Mutations in a minibinder against a DUF2259 domain-containing protein

Target sequence: MRFPGRIAAAAFASLLIAGAANAGDIASFRPIGFSPDGGIFAFEEYGIQDGSGFPYSSIFFIDTRKDAFLPDTPIRVRMNNENAGLSSARAKAAAQAAPLVQKFAMDAAPGLMAAFNPVTETESPDHSLTYRQYAMDPPVGGKFALALEEIALPPSALCKDVTPQSIGFRLSFEMEDGQPSQRLLHADQKIPESRNCPTGYRLGGVMVHHPDGKDPVHVVLVQVLSFGFEGRDGHWIAVPAPVTP

Starting binder, 92 residues: MKEKYLLKIIRRNLDTGTKKIRRYKVKDPKEIHNIVEKEIASTRSPKSDIFARSSSDDDGRAQIYRFKNKNGDDVEMKMKLSRLDDLSLDFD

Structure prediction before any mutation:
Amino acid sequence: MRFPGRIAAAAFASLLIAGAANAGDIASFRPIGFSPDGGIFAFEEYGIQDGSGFPYSSIFFIDTRKDAFLPDTPIRVRMNNENAGLSSARAKAAAQAAPLVQKFAMDAAPGLMAAFNPVTETESPDHSLTYRQYAMDPPVGGKFALALEEIALPPSALCKDVTPQSIGFRLSFEMEDGQPSQRLLHADQKIPESRNCPTGYRLGGVMVHHPDGKDPVHVVLVQVLSFGFEGRDGHWIAVPAPVTP
Amino acid sequence: MKEKYLLKIIRRNLDTGTKKIRRYKVKDPKEIHNIVEKEIASTRSPKSDIFARSSSDDDGRAQIYRFKNKNGDDVEMKMKLSRLDDLSLDFD
Repeated sequence: MRFPGRIAAAAFASLLIAGAANAGDIASFRPIGFSPDGGIFAFEEYGIQDGSGFPYSSIFFIDTRKDAFLPDTPIRVRMNNENAGLSSARAKAAAQAAPLVQKFAMDAAPGLMAAFNPVTETESPDHSLTYRQYAMDPPVGGKFALALEEIALPPSALCKDVTPQSIGFRLSFEMEDGQPSQRLLHADQKIPESRNCPTGYRLGGVMVHHPDGKDPVHVVLVQVLSFGFEGRDGHWIAVPAPVTP
Repeated sequence: MKEKYLLKIIRRNLDTGTKKIRRYKVKDPKEIHNIVEKEIASTRSPKSDIFARSSSDDDGRAQIYRFKNKNGDDVEMKMKLSRLDDLSLDFD
């Protein structure tokens, strides 16, 4: 009598439960995907708003070449009732996003997560990340290396009385496909009001899509950390990384 | 060009116990990525979260995805990649 498959299945189930532990005051991330040509990237972030307890879902559509939101986006849903379920907020946001998801055929190109650095990972650096653009293990292809530098900037008008200092960031490649690099991807000059009162940043991951007949598209996922009622809040932003062949 | 890699995709429906295995001989890493992306796109519910990890098991290293399929069932998709010149002992 043998139960080798049941033992193996139980072990795998235990390894995958860790993802649910990320749902506290830190926003959860769901990739929606890319347009098949790589020109648009979309994602959802969702959670429970710190303080109010209101469930929310926000859906972002980003032009990967312009590094800009599409018109009439992001879609932002918040349920002004702490007894409303998170699933209701997410369903409402998804319904509002559905015409754009369909228009850009994003279900056909979900992308792969080439790197993932969850906030619960205590041994991974917050400000550096290495990955391969083919999202396989064992690794294939040349290494990419990202570096994030936090920079002190004047607080926004909304945050002058909340925190003595606000933090922006600079993001660059230090290696691209096995070759040394110093290519700047993003540098804050002022703190956008949409970031509230940021106190730090984490490199959270990289999404990749390989369009037919076009260069690959990388999108760097950055967590914005800010003051929160019960500790730091976390929200997601996406930084398109123009492809170098 | 001669194929350089074997990609093995093991898809298990965790609610029904059904298991399907597909094998691909591929020439370059871009084909690997595109096959995996297509398998996810054809299987995953559009509204499902997706979770990914690297893991080791009895057969060595693997990349594992978990998500809900279009029927709402939990699915595990495990991918194993080998170079064909390393597989002379393991390939059927």

The target site includes D107–L112, Y134–V140 and V208–D215, with R30 nearby. The binder's first helix lies across it, flanked by a loop and two strands. No experiments stand behind these structures or binding outcomes; all are predictions. Every mutation is in the binder, and each mutant is compared with the parent, the best design so far.

(1) D49→E. Loop residue D49 hydrogen-bonds to target Y46 and forms a salt bridge with target R90. With this mutation, predicted affinity falls. The binder shifts, and E49 rests against target R30 with neither original bond. The longer side chain may fit those partners poorly.

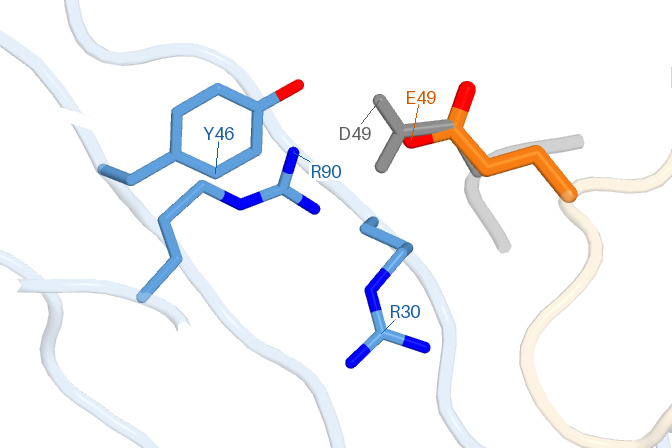
D49→E near target R30, Y46 and R90, with the old side chain gray, the new one orange and target residues blue. Here and below, any dashes link polar atoms that lie close in one sampled model; the text counts only contacts that most of the models share.

(2) D49→S + D57→E. D49 has the same two partners, while D57, also in a loop, has no steady target contact. Introducing the pair sharply lowers predicted affinity. S49 trades its partners for target R30 and a hydrogen bond to the target F29 backbone; E57 stays unengaged. Losing the salt bridge may contribute, but the two effects cannot be separated.

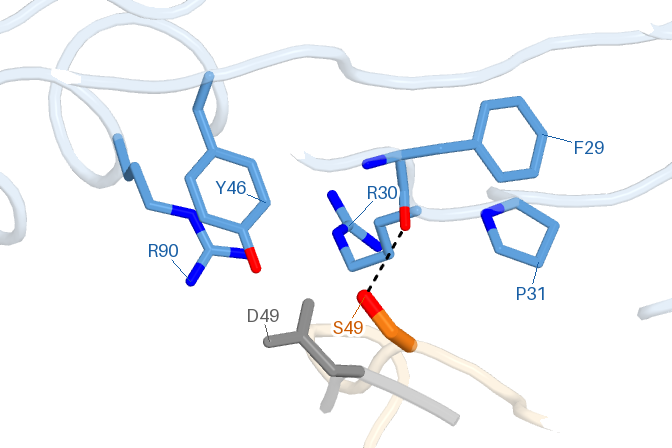
D49→S with target F29, R30, P31, Y46 and R90.

(3) Y65→A. Y65, on strand 4, grazes target L112, M113 and A135. The mutant shows greatly reduced binding in the model. A65 makes no steady contact, and the shifted helix loses contacts with target A109 and P110. The ring may support the binder's shape more than its light target contacts suggest.

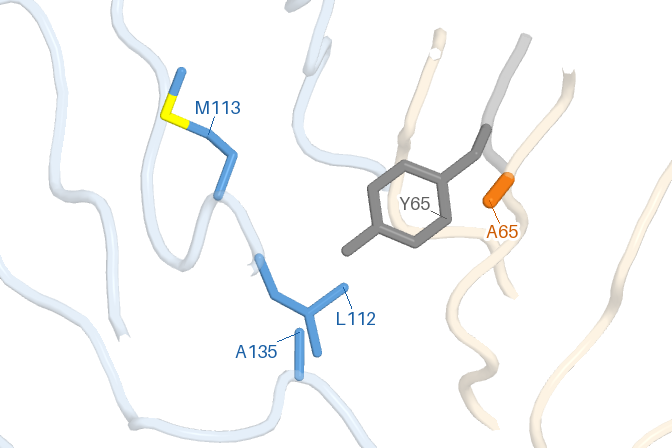
Y65→A with target L112, M113 and A135.

(4) E37→R. Helix residue E37 lies against target A109–G111 and hydrogen-bonds to the G111 backbone and H209. The predicted outcome is a large loss. No reliable bound arrangement emerges, probably because arginine cannot replace a carboxylate as a hydrogen-bond acceptor.

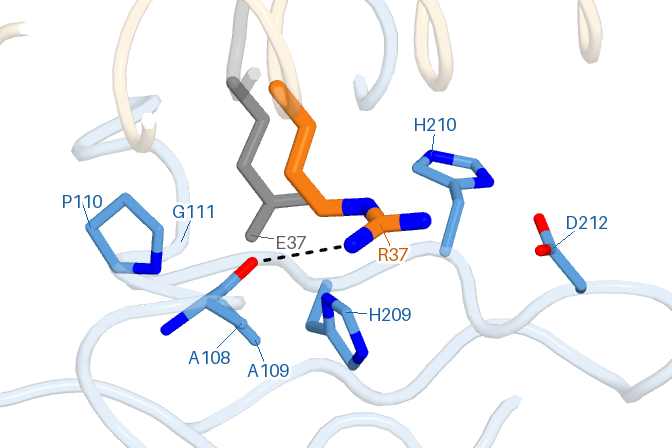
E37→R with target A108–G111, H209, H210 and D212.

(5) P46→A + S48→Q. In the loop, P46 touches target D107 and hydrogen-bonds through its backbone to target R30, which S48 brushes. If both are mutated, binding is expected to weaken greatly. The binder moves, and both new residues make only faint contact. Proline may hold the loop in shape, though neither mutation is tested alone.

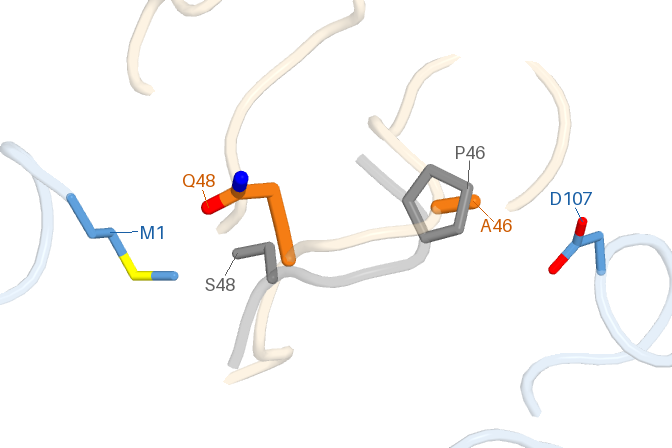
P46→A + S48→Q with target M1 and D107.

(6) H33→M. Helix residue H33 sits among target L112, Y134, V208 and H210, hydrogen-bonding to the V208 backbone. The model gives improved binding, and this mutant becomes the parent. M33 contacts target Y134, M136 and H210. As the binder resettles, its K30 forms a salt bridge with target D215 and its N34 bonds to the H210 backbone. A flexible, nonpolar side chain probably suits this largely hydrophobic patch.

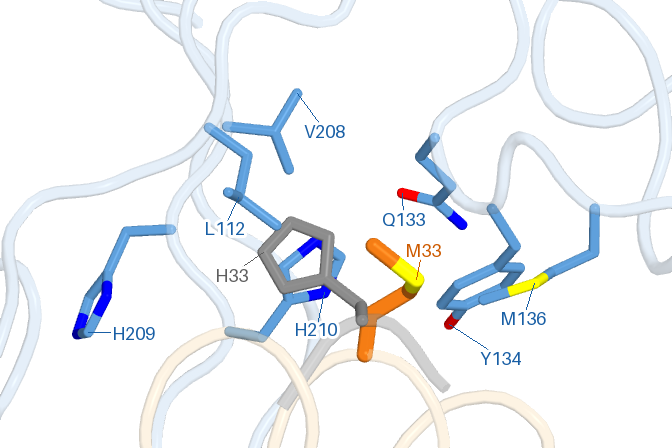
H33→M with target L112, Q133, Y134, M136 and V208–H210.

(7) P29→A + M33→W. P29, early in the helix, touches target Y134 and V140; M33 touches Y134, M136 and H210. With both mutations, predicted affinity drops. A29 keeps only V140. W33 reaches target L112, Q133 and V208 but leaves M136, and binder E37 loses a bond to the H210 backbone. The bulky ring may displace the helix, although losing proline could also matter.

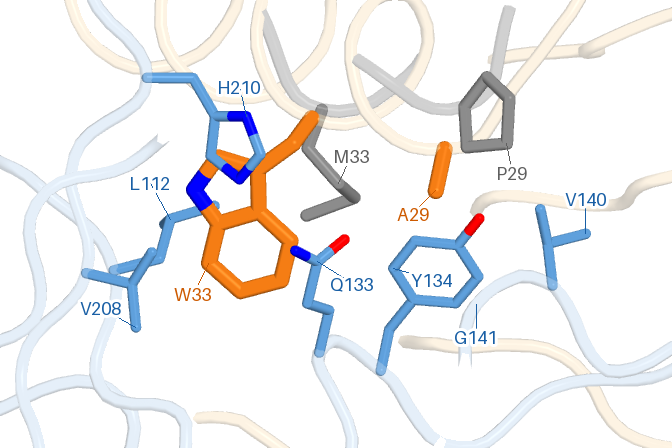
P29→A + M33→W with target L112, Q133, Y134, V140, V208 and H210.

(8) R44→N. In this parent, loop residue R44 only skims target D107 and P110. Introducing asparagine strongly lowers predicted affinity. N44 still skims D107, but the binder shifts, breaking its K30 salt bridge and the N34 bond to target H210. The local contacts do not explain so large an effect.

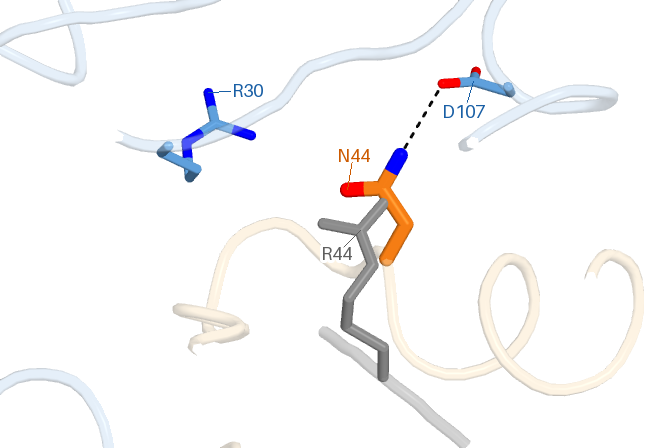
R44→N with target R30 and D107, the old binder laid onto the new pose.

(9) N34→H + E37→N. Helix residue N34 hydrogen-bonds to target D212 and the H210 backbone; E37 now bonds to target H209 and the G111 and H210 backbones. The mutant shows much weaker computed binding. Its placement on the target is uncertain. Either mutation could disrupt this network, and asparagine lacks glutamate's reach and charge.

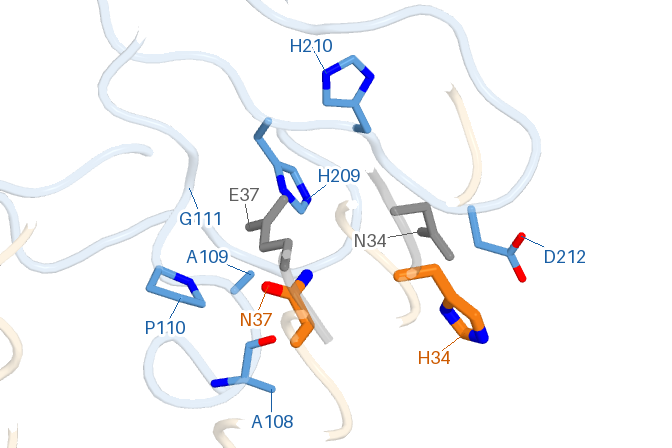
N34→H + E37→N with target A108–G111, H209, H210 and D212.

(10) A41→V. Helix residue A41 fits against target A108 and P110. The predicted result is a large loss of binding. V41 keeps both neighbors, but the binder shifts. A branched side chain may crowd this close approach, and valine also favors helices less than alanine does.

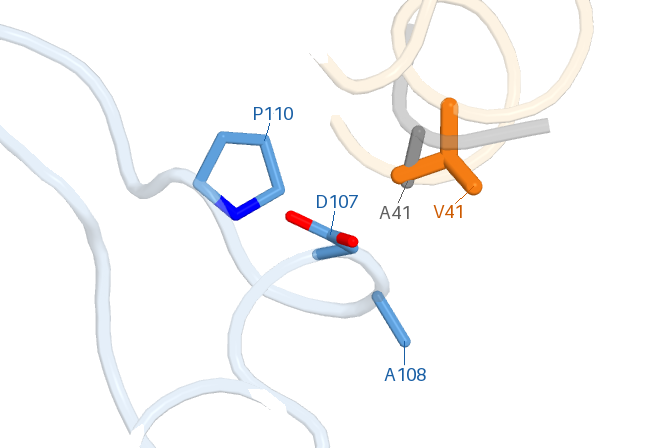
A41→V with target D107, A108 and P110.

(11) N34→Q + E37→K. The original pair bonds to target G111, H209, H210 and D212. If these mutations are introduced, binding is expected to fall steeply. The model cannot place the binder with confidence. Lysine, like arginine, removes the acceptors at position 37, which may suffice; the effect of Q34 is unresolved.

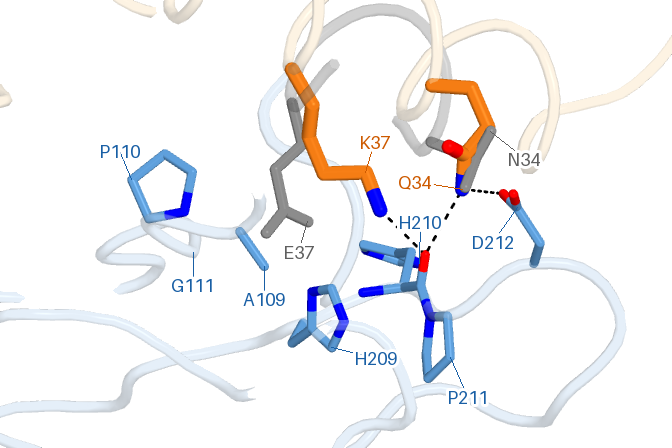
N34→Q + E37→K with target A109–G111 and H209–D212.

(12) I40→V + A41→Q. Helix residue I40 lightly touches target L112, and A41 meets A108 and P110. The model gives severely impaired binding, with no dependable complex. Crowding at position 41 would agree with mutant 10, but V40 may contribute.

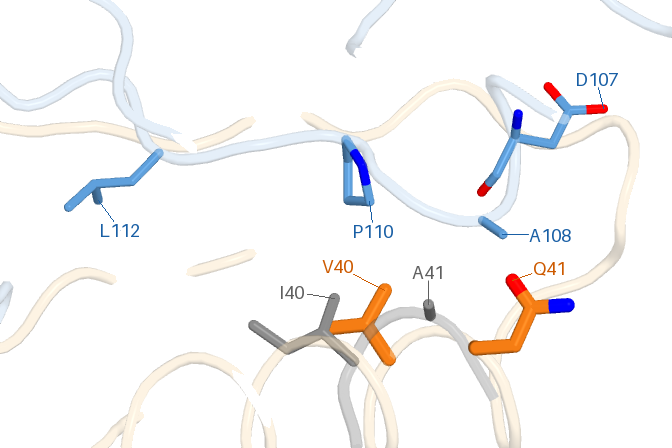
I40→V + A41→Q with target D107, A108, P110 and L112.

(13) M33→N. M33 lies against target Y134, M136 and H210. With asparagine here, predicted affinity declines. N33 hydrogen-bonds to target H210 and the Q133 backbone but loses M136, and the shift costs binder E37 its H210 bond. The new polar bonds apparently do not repay the lost nonpolar contact.

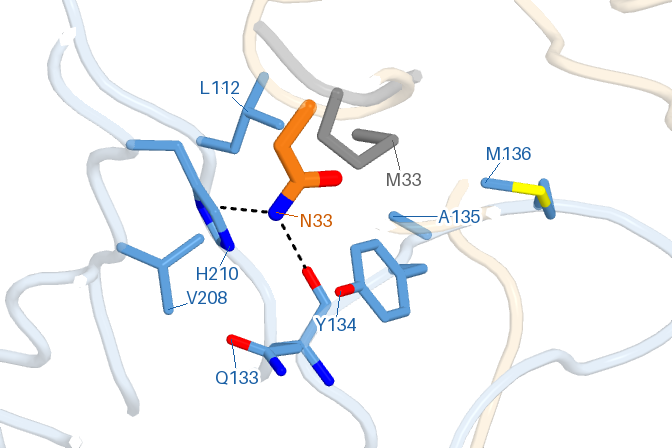
M33→N with target L112, Q133–M136, V208 and H210.

(14) E37→G. E37 bridges target P110–G111 and H209–H210. Introducing glycine greatly lowers predicted affinity, and no convincing binding mode remains. Since removal is damaging too, the losses at this position probably reflect the missing glutamate and not just unsuitable bulk or charge. Glycine may also loosen the helix.

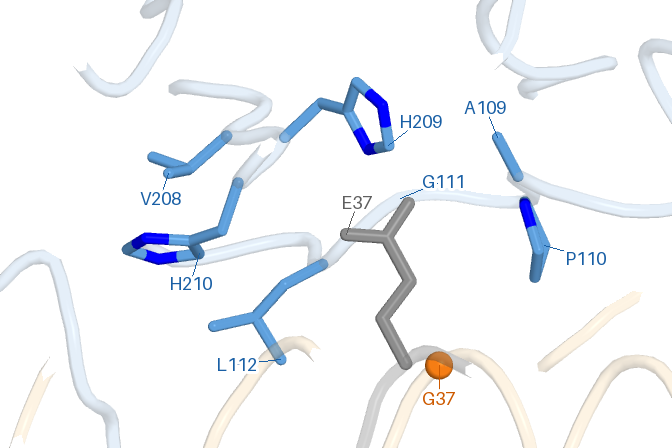
E37→G with target A109–L112 and V208–H210.

(15) D49→K. In this parent, D49 touches target R30 and no longer bonds to Y46 or R90. The mutant shows about the same predicted binding, and the parent is kept. K49 hydrogen-bonds to the target F29 backbone. Unlike in mutants 1 and 2, there is no salt bridge to lose, which may explain the tolerance.

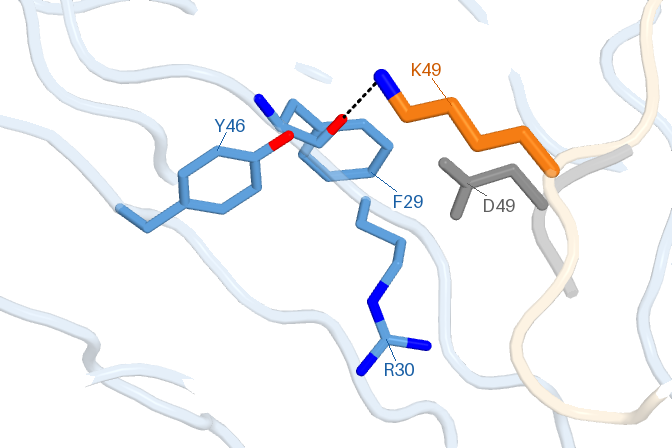
D49→K with target F29, R30 and Y46.

(16) R61→G + L81→I. R61, on strand 4, contacts target D137, and L81, on strand 5, contacts target M136. The predicted outcome is an improvement, and both mutations are kept. G61 hardly reaches D137, I81 retains M136, and binder M33 gains target A135. Reduced bulk or altered branching may let the binder seat better, but neither mutation can be credited alone.

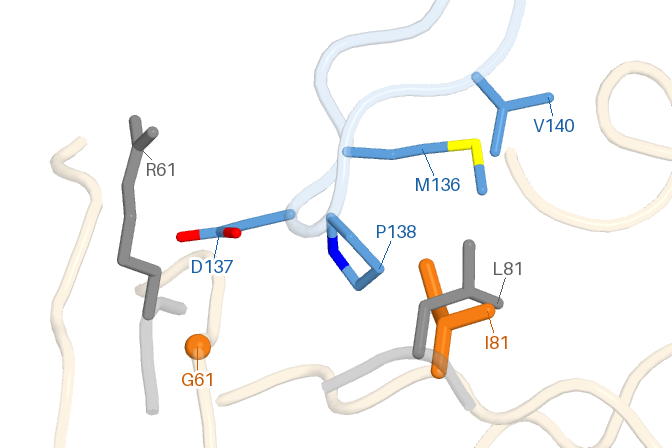
R61→G + L81→I with target M136, D137, P138 and V140.

The best design carries H33→M + R61→G + L81→I. It is predicted to bind better than the starting binder, with a confidently modelled interface.

Final binder: MKEKYLLKIIRRNLDTGTKKIRRYKVKDPKEIMNIVEKEIASTRSPKSDIFARSSSDDDGGAQIYRFKNKNGDDVEMKMKISRLDDLSLDFD

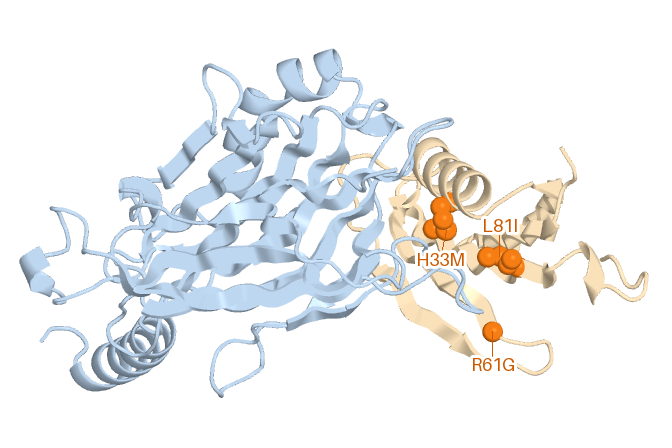
The final complex, with the target pale blue, the binder pale orange and side chains that differ from the start as orange spheres.

Against this target, the predictions favor a helix with glutamate at binder position 37, bonding to target H209 and the G111 and H210 backbones. They favor flexible, nonpolar methionine at 33, against target Y134–M136 and H210, and small alanine at 41, against target A108 and P110. Binder K30, N34 and K38 supply polar partners for target D215 and D212, while P29 and I81 cover target Y134, V140 and M136, though these five positions are not tested singly. G61 and I81 are favored as a pair.

The predictions disfavor replacing E37, enlarging A41, or putting a polar residue, and possibly a bulky ring, at 33. They also favor keeping Y65, R44 and the P46/S48 pair, even where their target contacts look slight. Position 49 appears to need aspartate when it pairs with target R90, and tolerates lysine once that pairing is gone.